Mutations in a nanobody designed against a cupin domain

A tryptophan flanked by methionine and tyrosine marks one strand of the binding site on this cupin type-2 domain protein from Actinomycetes. A neighbouring loop carries proline, isoleucine and several acidic residues. All structures and outcomes below were computed, and none was tested by experiment.

Target: MVRWEQYGLGATMPFQAMWYSVPPGDESPIDQHPELELSIVVAGTAHVLAGGTEIEVPHGNAFLLDSSEAHVVQNRSADEVLTVFSAYWYPEAAAAAAGALAQQAAGPALTVTAGHD

Starting nanobody: DVQLVESGGGLVQPGGSLRLSCAASGRTFSLYAMGWFRQAPGKEREFVVAIGRGGTLFDAVSLEGRFTISRDNAKNTVYLQINSLRPEDTAVYYCASSSEPSRSIRDPDSDDYYWGQGTLVTVSS

Predicted structure:
Amino acid sequence: MVRWEQYGLGATMPFQAMWYSVPPGDESPIDQHPELELSIVVAGTAHVLAGGTEIEVPHGNAFLLDSSEAHVVQNRSADEVLTVFSAYWYPEAAAAAAGALAQQAAGPALTVTAGHD
Amino acid sequence: DVQLVESGGGLVQPGGSLRLSCAASGRTFSLYAMGWFRQAPGKEREFVVAIGRGGTLFDAVSLEGRFTISRDNAKNTVYLQINSLRPEDTAVYYCASSSEPSRSIRDPDSDDYYWGQGTLVTVSS
Repeated sequence: MVRWEQYGLGATMPFQAMWYSVPPGDESPIDQHPELELSIVVAGTAHVLAGGTEIEVPHGNAFLLDSSEAHVVQNRSADEVLTVFSAYWYPEAAAAAAGALAQQAAGPALTVTAGHD
Repeated sequence: DVQLVESGGGLVQPGGSLRLSCAASGRTFSLYAMGWFRQAPGKEREFVVAIGRGGTLFDAVSLEGRFTISRDNAKNTVYLQINSLRPEDTAVYYCASSSEPSRSIRDPDSDDYYWGQGTLVTVSS
């Protein structure tokens, strides 16, 4: 497992993140939030109900949820746990966090890495 | 009518473990999501873990799986097991419950949850 500190972002994260797991035959709570959400299916298959539509997202694939889009994630497997990694952020908070990271990197005048920030 | 009371906080050494409890009253909580949040000195409150109706588990990625939620519906109580404690885990820990069945627990600033008063965990360095 790689820690956030290894990316040089230890003081401020540009997003929040959570793992969640849904037992076989079960579903997540109904969720609705102003944050945008990128979710990646790490194990199992998700059936995502949002905005009157349903999509199937197998292991290794991702889905994106818009701001305030009400959603439920179902696990229709009889015997496998569904495991999902979710990252979520406010659009304006992401912009503010990027600005804060540039300031808190405090040596932006010191260091421009070969990669991009 | 709904009350959440956290307990089990205290002083612990780095590398230790601690179990917090949240006793809920005023309704049957088996139909509601329950969660734990924390607020370190000088920082904003942040999400730790949650458990939904049906047993869906949520945990903050930054905490690296060191925090485990469980619930005992017969006692109307949720627990937070904290392992491999670090000085940065020093915080006031808050229990929260969703106001409606099937609603998730995620937002540390929600006005729509019931919140406990918190229990202090101090990890000495």

Numbering is sequential along each chain and follows no antibody scheme. Initially, the binder's CDR2 paired with the target strand at Trp19 and Ser21, its CDR3 met the loop around Ile30, and its framework touched Met18 and the N-terminus. Each trial mutated the best binder so far, called the reference.

Trial 1 made G54R+L57P in CDR2. Gly54 had grazed the target's Pro23 and Asp26, and Leu57 had formed a backbone hydrogen bond with Ser21. The variant ranked far worse, with no reliable pose. Proline lacks an amide hydrogen and may have disrupted strand pairing, though arginine could also have crowded the site.

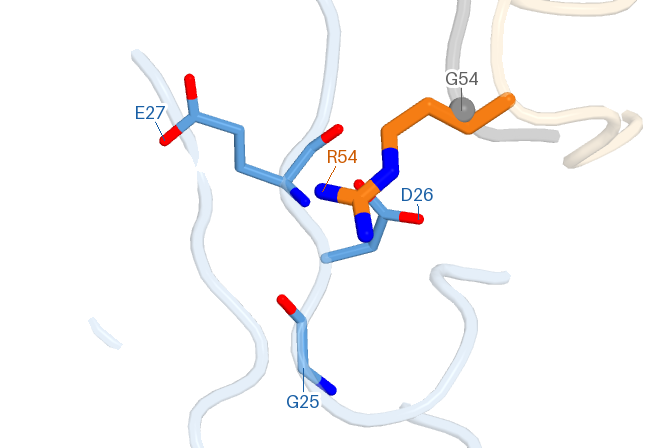
G54R overlaid on the reference pose near target Gly25, Asp26 and Glu27, with the old side chain gray, the new one orange and target residues blue. The close-ups each come from a single predicted structure, whose polar contacts are dashed; some don't hold up in repeat predictions, and the text doesn't count them.

Trial 2 combined L31D in CDR1 with R53S in CDR2, where neither old residue had touched the target consistently. The pair ranked better and became the reference. The new residues made no steady contact either, and the framework lost some packing against the target's N-terminus, so the contacts did not explain the gain.

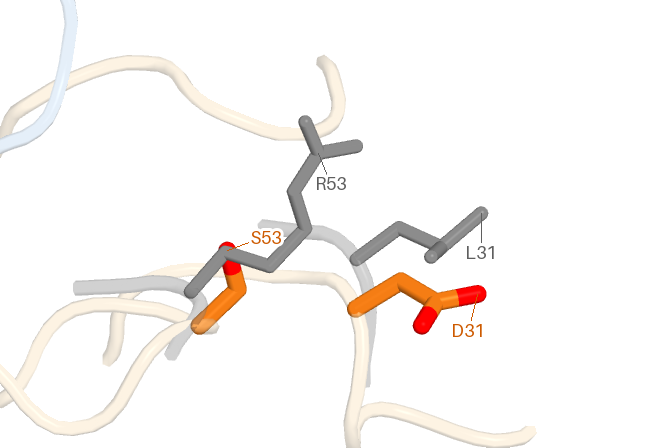
R53S and L31D, with no target residue near enough to draw.

Trial 3 introduced G55I+D59S in CDR2. Gly55 had lightly touched the target's Ser21, Pro23 and Asp26, while Asp59 had packed against Trp19 and bonded to its backbone. This design ranked far worse and could not be placed with confidence. Isoleucine may have been too bulky for the glycine's position, but serine could have contributed.

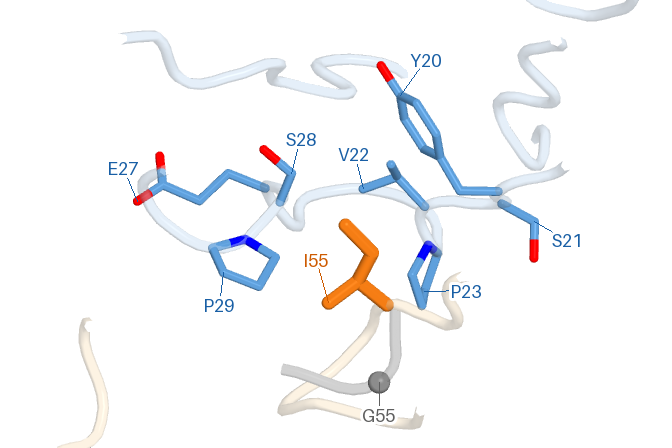
G55I overlaid on the reference pose near target Ser21, Val22 and Pro23.

Trial 4 tested G54W+T56F+S102Y. Gly54 had lain at the edge of the site, Thr56 had contacted the target's Tyr20, Ser28 and Pro29 and bonded to the Glu27 backbone, and CDR3's Ser102 had brushed Pro29 and Ile30. The ranking was far worse, and no dependable pose emerged. Three aromatic rings probably exceeded the available space.

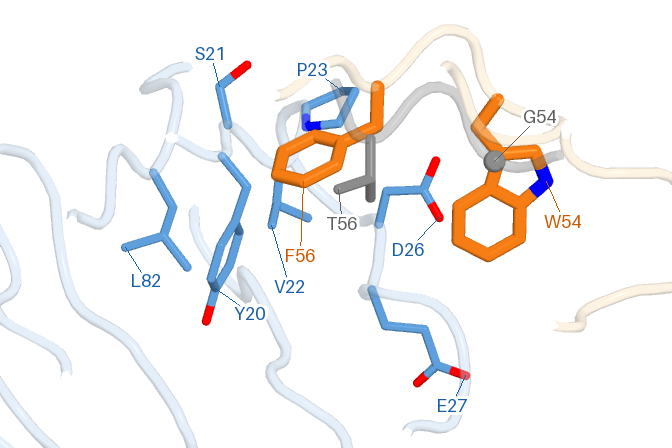
T56F and G54W overlaid on the reference pose near target Tyr20, Pro23 and Glu27.

Trial 5 paired G52W with R106Y. CDR2's Gly52 had just reached the target's Pro29, and CDR3's Arg106 had formed a salt bridge with target Asp31 and rested against His33. The result ranked far worse, with its placement uncertain. Tyrosine cannot supply the bridge's positive charge, and tryptophan may have added crowding.

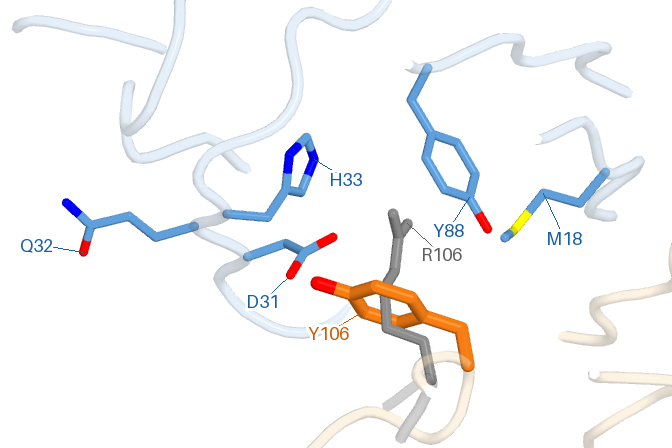
R106Y beside target Asp31, His33 and Tyr88.

Trial 6 changed CDR3 with R103K+S104A+D109N. Arg103 had skimmed the target's Pro29 and Ile30, Ser104 had touched Pro29 and hydrogen-bonded to Asp31, and Asp109 had made no steady contact. The variant ranked better and was carried forward. Lys103 packed against Ile30, while Ala104 contacted Pro29 and Asp31 and bonded to the Ile30 backbone. Asn109 remained out of contact. A closer fit to the loop was a plausible cause, though no mutation was isolated.

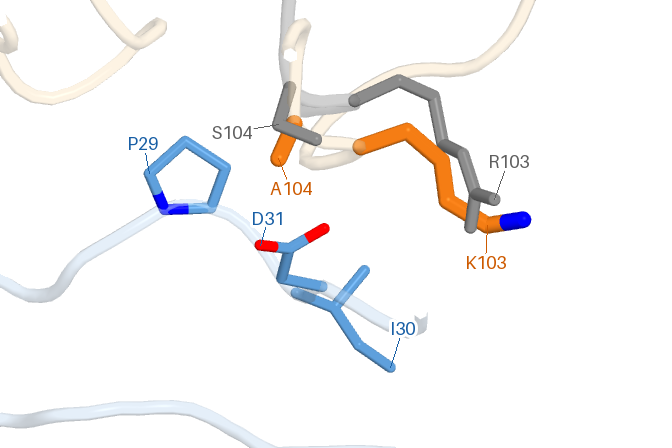
S104A and R103K beside target Pro29, Ile30 and Asp31.

Trial 7 made T56S+S102D. Thr56 had packed against the target's Tyr20, Ser28 and Pro29 and bonded to Glu27, while Ser102 had paired with the Ile30 backbone. Ranking far better, this design became the reference. Ser56 exchanged the threonine's contacts for packing against Val22, Asp102 kept the backbone bond, and the binder's Ala104 left Pro29. Losing a methyl group may have let CDR2 settle differently, but the two effects could not be separated.

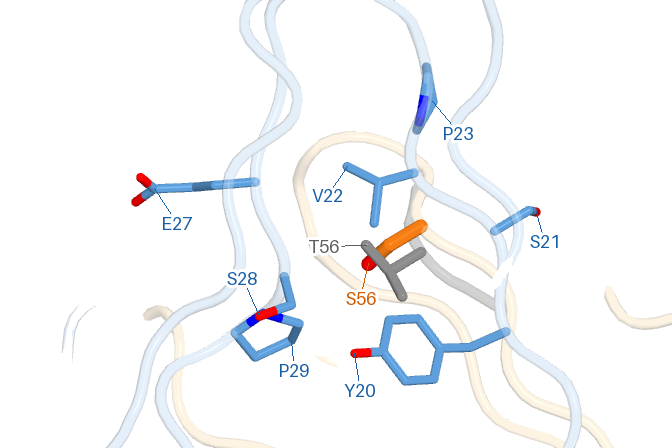
T56S among target Tyr20, Val22, Glu27 and Pro29.

Trial 8 applied D59T+D102I to two aspartates that had bonded to the target backbone at Trp19 and Ile30, respectively. It ranked worse. Both bonds survived, Ile102 added packing against Ile30, and the binder's Ala104 regained Pro29. The contacts did not account for the decline, although charge or local backbone preference may have mattered.

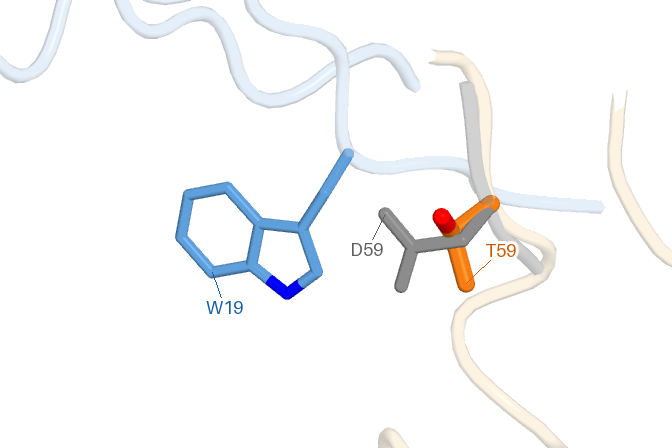
D59T beside target Trp19.

Trial 9 combined D59S+A104F. Asp59 had paired with the target's Trp19, and Ala104 had bonded to Ile30 and touched Asp31. The combination ranked far worse and yielded no trustworthy pose. Both designs containing Ser59 had now lost their pose, which cast suspicion on it, although phenylalanine was also a large addition.

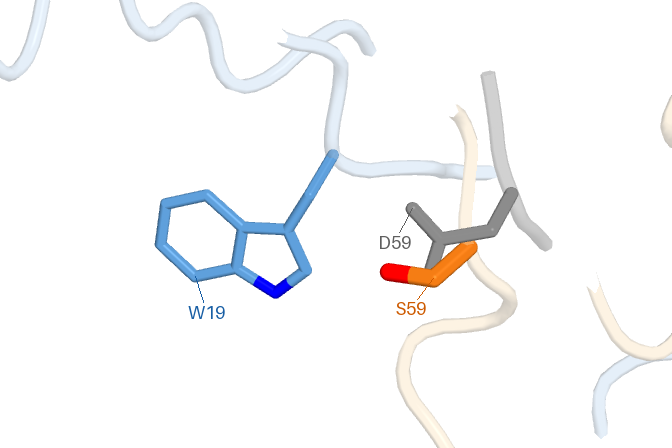
D59S beside target Trp19.

Trial 10 introduced F58M+D102L+A104F. CDR2's Phe58 had packed against the target's Met18, Tyr20 and Pro29, while Asp102 and Ala104 had bonded to Ile30. The variant ranked far worse. Both backbone bonds persisted and Phe104 reached Tyr20, Ser28 and Pro29, but Met58 missed Pro29. The binder's Arg106 traded target Asp31 and His33 for a hydrogen bond to Gln16, suggesting that the new ring had displaced it.

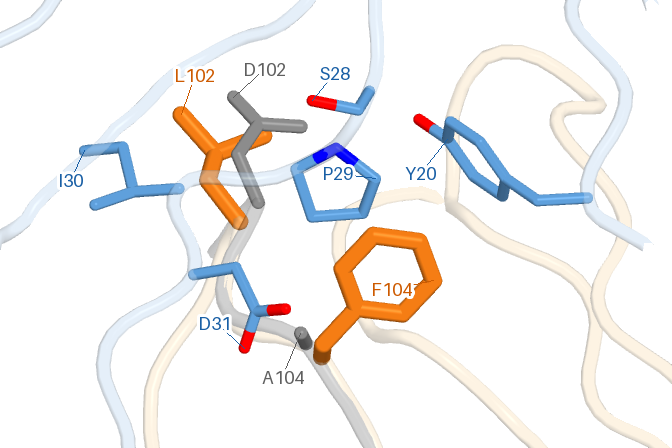
A104F and D102L near target Tyr20, Pro29, Ile30 and Asp31.

Trial 11 tested S56T+L57Y+D102T. Ser56 had touched the target's Val22, and Leu57 and Asp102 had made backbone bonds with Ser21 and Ile30. This set ranked far worse. Both bonds remained, and Thr56 returned to Glu27, Ser28 and Pro29. The threonine arrangement may have been less favorable, but either other mutation could have contributed.

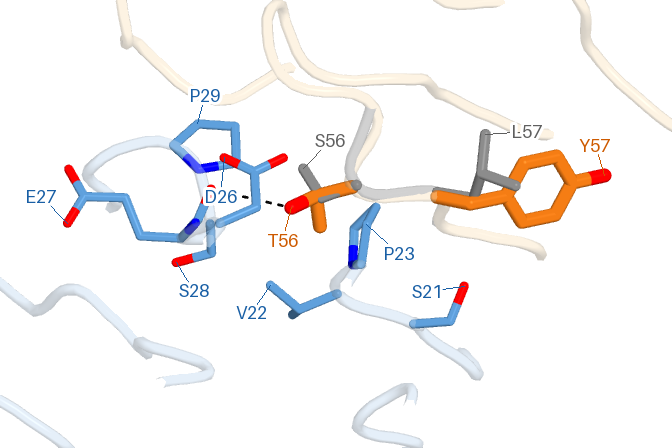
S56T and L57Y near target Ser21, Val22, Glu27 and Pro29.

Trial 12 made S56T+L57I+A104S, replacing residues that had contacted the target's Val22, Ser21, and Ile30 and Asp31, respectively. The outcome was a far worse ranking. Thr56 again moved to the Glu27 region, Ile57 kept the strand bond, and Ser104 added a hydrogen bond to target Asp31. Because Asp102 was retained, its loss could not be the only way to forfeit the earlier gain.

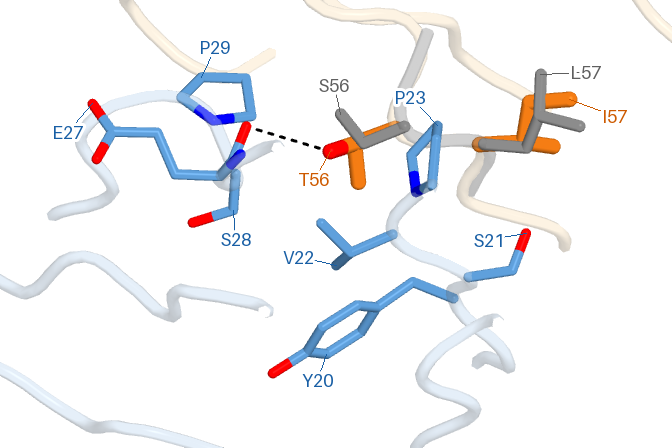
S56T and L57I near target Tyr20, Ser21 and Glu27.

Trial 13 paired G54F with R106Y. Gly54 had grazed the target's Pro23 and Asp26, while Arg106 had bridged to Asp31 and packed against His33 and Tyr88. The design ranked far worse, without a credible pose. As in trial 5, added bulk at a glycine and loss of the positive charge were both plausible causes.

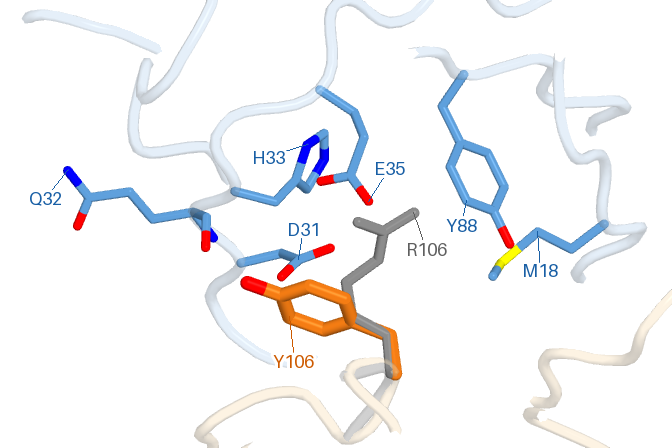
R106Y overlaid on the reference pose near target Asp31, His33 and Tyr88.

Trial 14 introduced S56T+F58Y+D102S. Ser56 had contacted the target's Val22, Phe58 had covered Met18, Tyr20 and Pro29, and Asp102 had bonded to Ile30. The variant ranked worse. Tyr58 and Ser102 preserved those contacts, while Thr56 resumed its earlier ones. Reversing both mutations of trial 7 could explain the decline without any penalty from tyrosine.

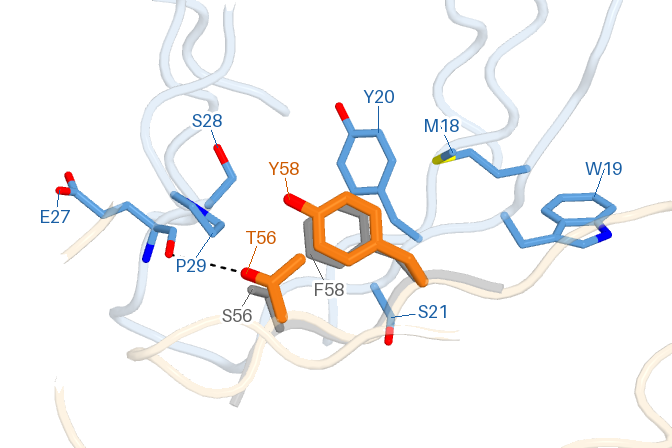
S56T and F58Y near target Met18, Tyr20, Glu27 and Pro29.

Trial 15 combined S56Y+A104H, at positions that had touched the target's Val22 and its Ile30 and Asp31, respectively. It ranked far worse. Tyr56 made broad contact with Tyr20, Val22, Ser28 and Pro29, but His104 lacked the Ile30 backbone bond. The binder's Phe58 also lost Pro29, and Arg106 lost its salt bridge. The larger side chains probably pushed their neighbours out of position.

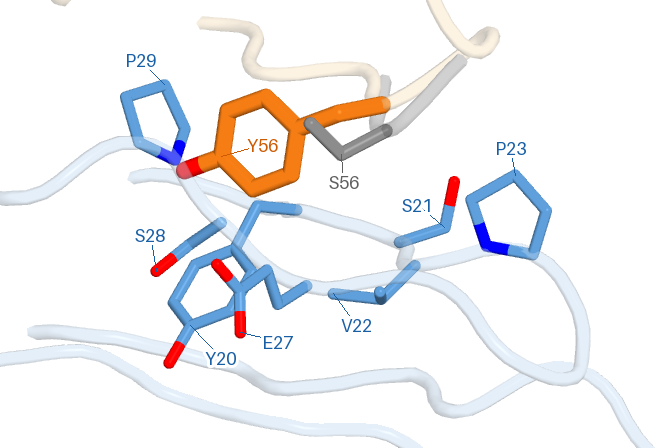
S56Y among target Tyr20, Val22, Ser28 and Pro29.

Trial 16 tested L57P+S110G. Leu57 had paired with the target's Ser21, whereas CDR3's Ser110 had made no steady contact. The pair ranked far worse and had no well-defined pose. Leucine, tyrosine and isoleucine had all supported the strand bond, so proline's backbone was the likelier cause.

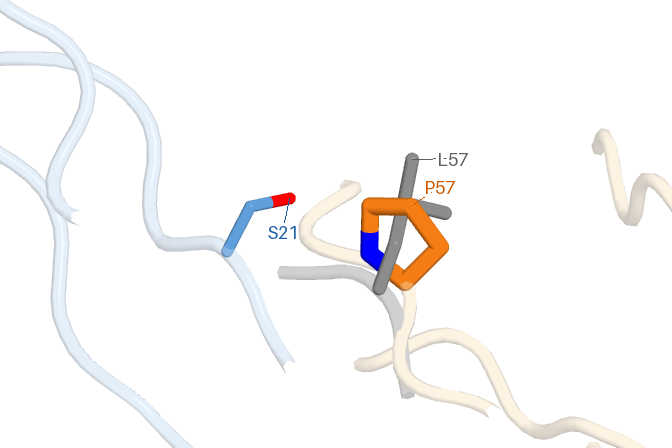
L57P overlaid on the reference pose beside target Ser21.

Trial 17 made G52Q+D59Q+D102E. Gly52 had brushed the target's Pro29, and the two aspartates had bonded to Trp19 and Ile30. This variant ranked far worse. Gln52 packed against Pro29 while the binder's Phe58 lost that contact, and Gln59 kept its bond. Neither Glu102 nor Ala104 bonded to Ile30, suggesting that longer side chains had pulled CDR3 from the loop despite the conserved charge at position 102.

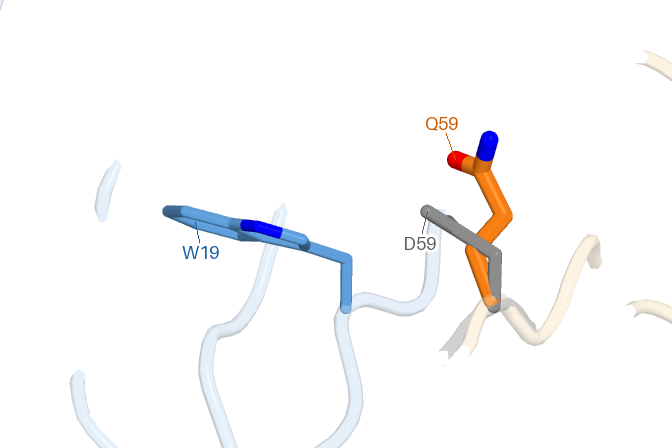
D59Q beside target Trp19.

The best design overall came from trial 7 and carried L31D+R53S+T56S+S102D+R103K+S104A+D109N. It ranked far better than the start, with a confidently predicted interface.

Final nanobody: DVQLVESGGGLVQPGGSLRLSCAASGRTFSDYAMGWFRQAPGKEREFVVAIGSGGSLFDAVSLEGRFTISRDNAKNTVYLQINSLRPEDTAVYYCASSSEPDKAIRDPNSDDYYWGQGTLVTVSS

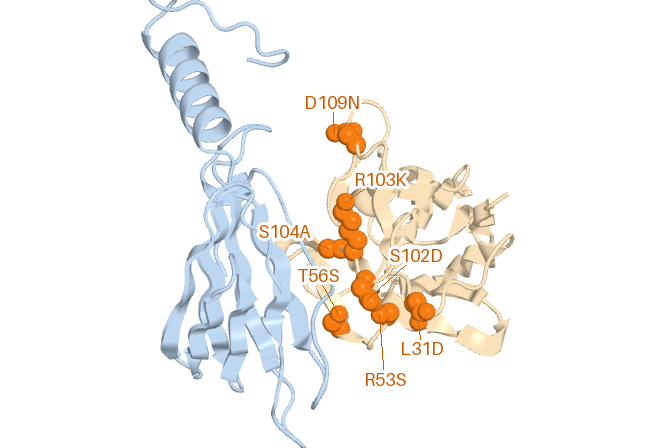
The final complex, with the target pale blue, the binder pale orange and side chains differing from the start as orange spheres.

The predictions favored a binder that paired its backbone with the target at two places. Binder Leu57, Asp59 and Val61 followed the strand at Ser21, Trp19 and Ala17, while Asp102 and Ala104 bonded to Ile30, with Lys103 packed alongside. Hydrophobic cover came from the binder's aromatic Phe58 over Met18, Tyr20 and Pro29, and from Phe47 over Met18. Binder Arg106 and Glu64 supplied charges complementary to target Asp31 and Arg3.

Small side chains were favored at binder positions 56 and 104, along with aspartate at 59 and 102 and glycine at 52, 54 and 55. The predictions argued against proline at 57, bulk at the small positions and replacement of Arg106, although every mutation was tested in combination. Extra contacts did not by themselves improve the ranking, and added packing often came with the loss of a backbone bond or the salt bridge to the target's Asp31.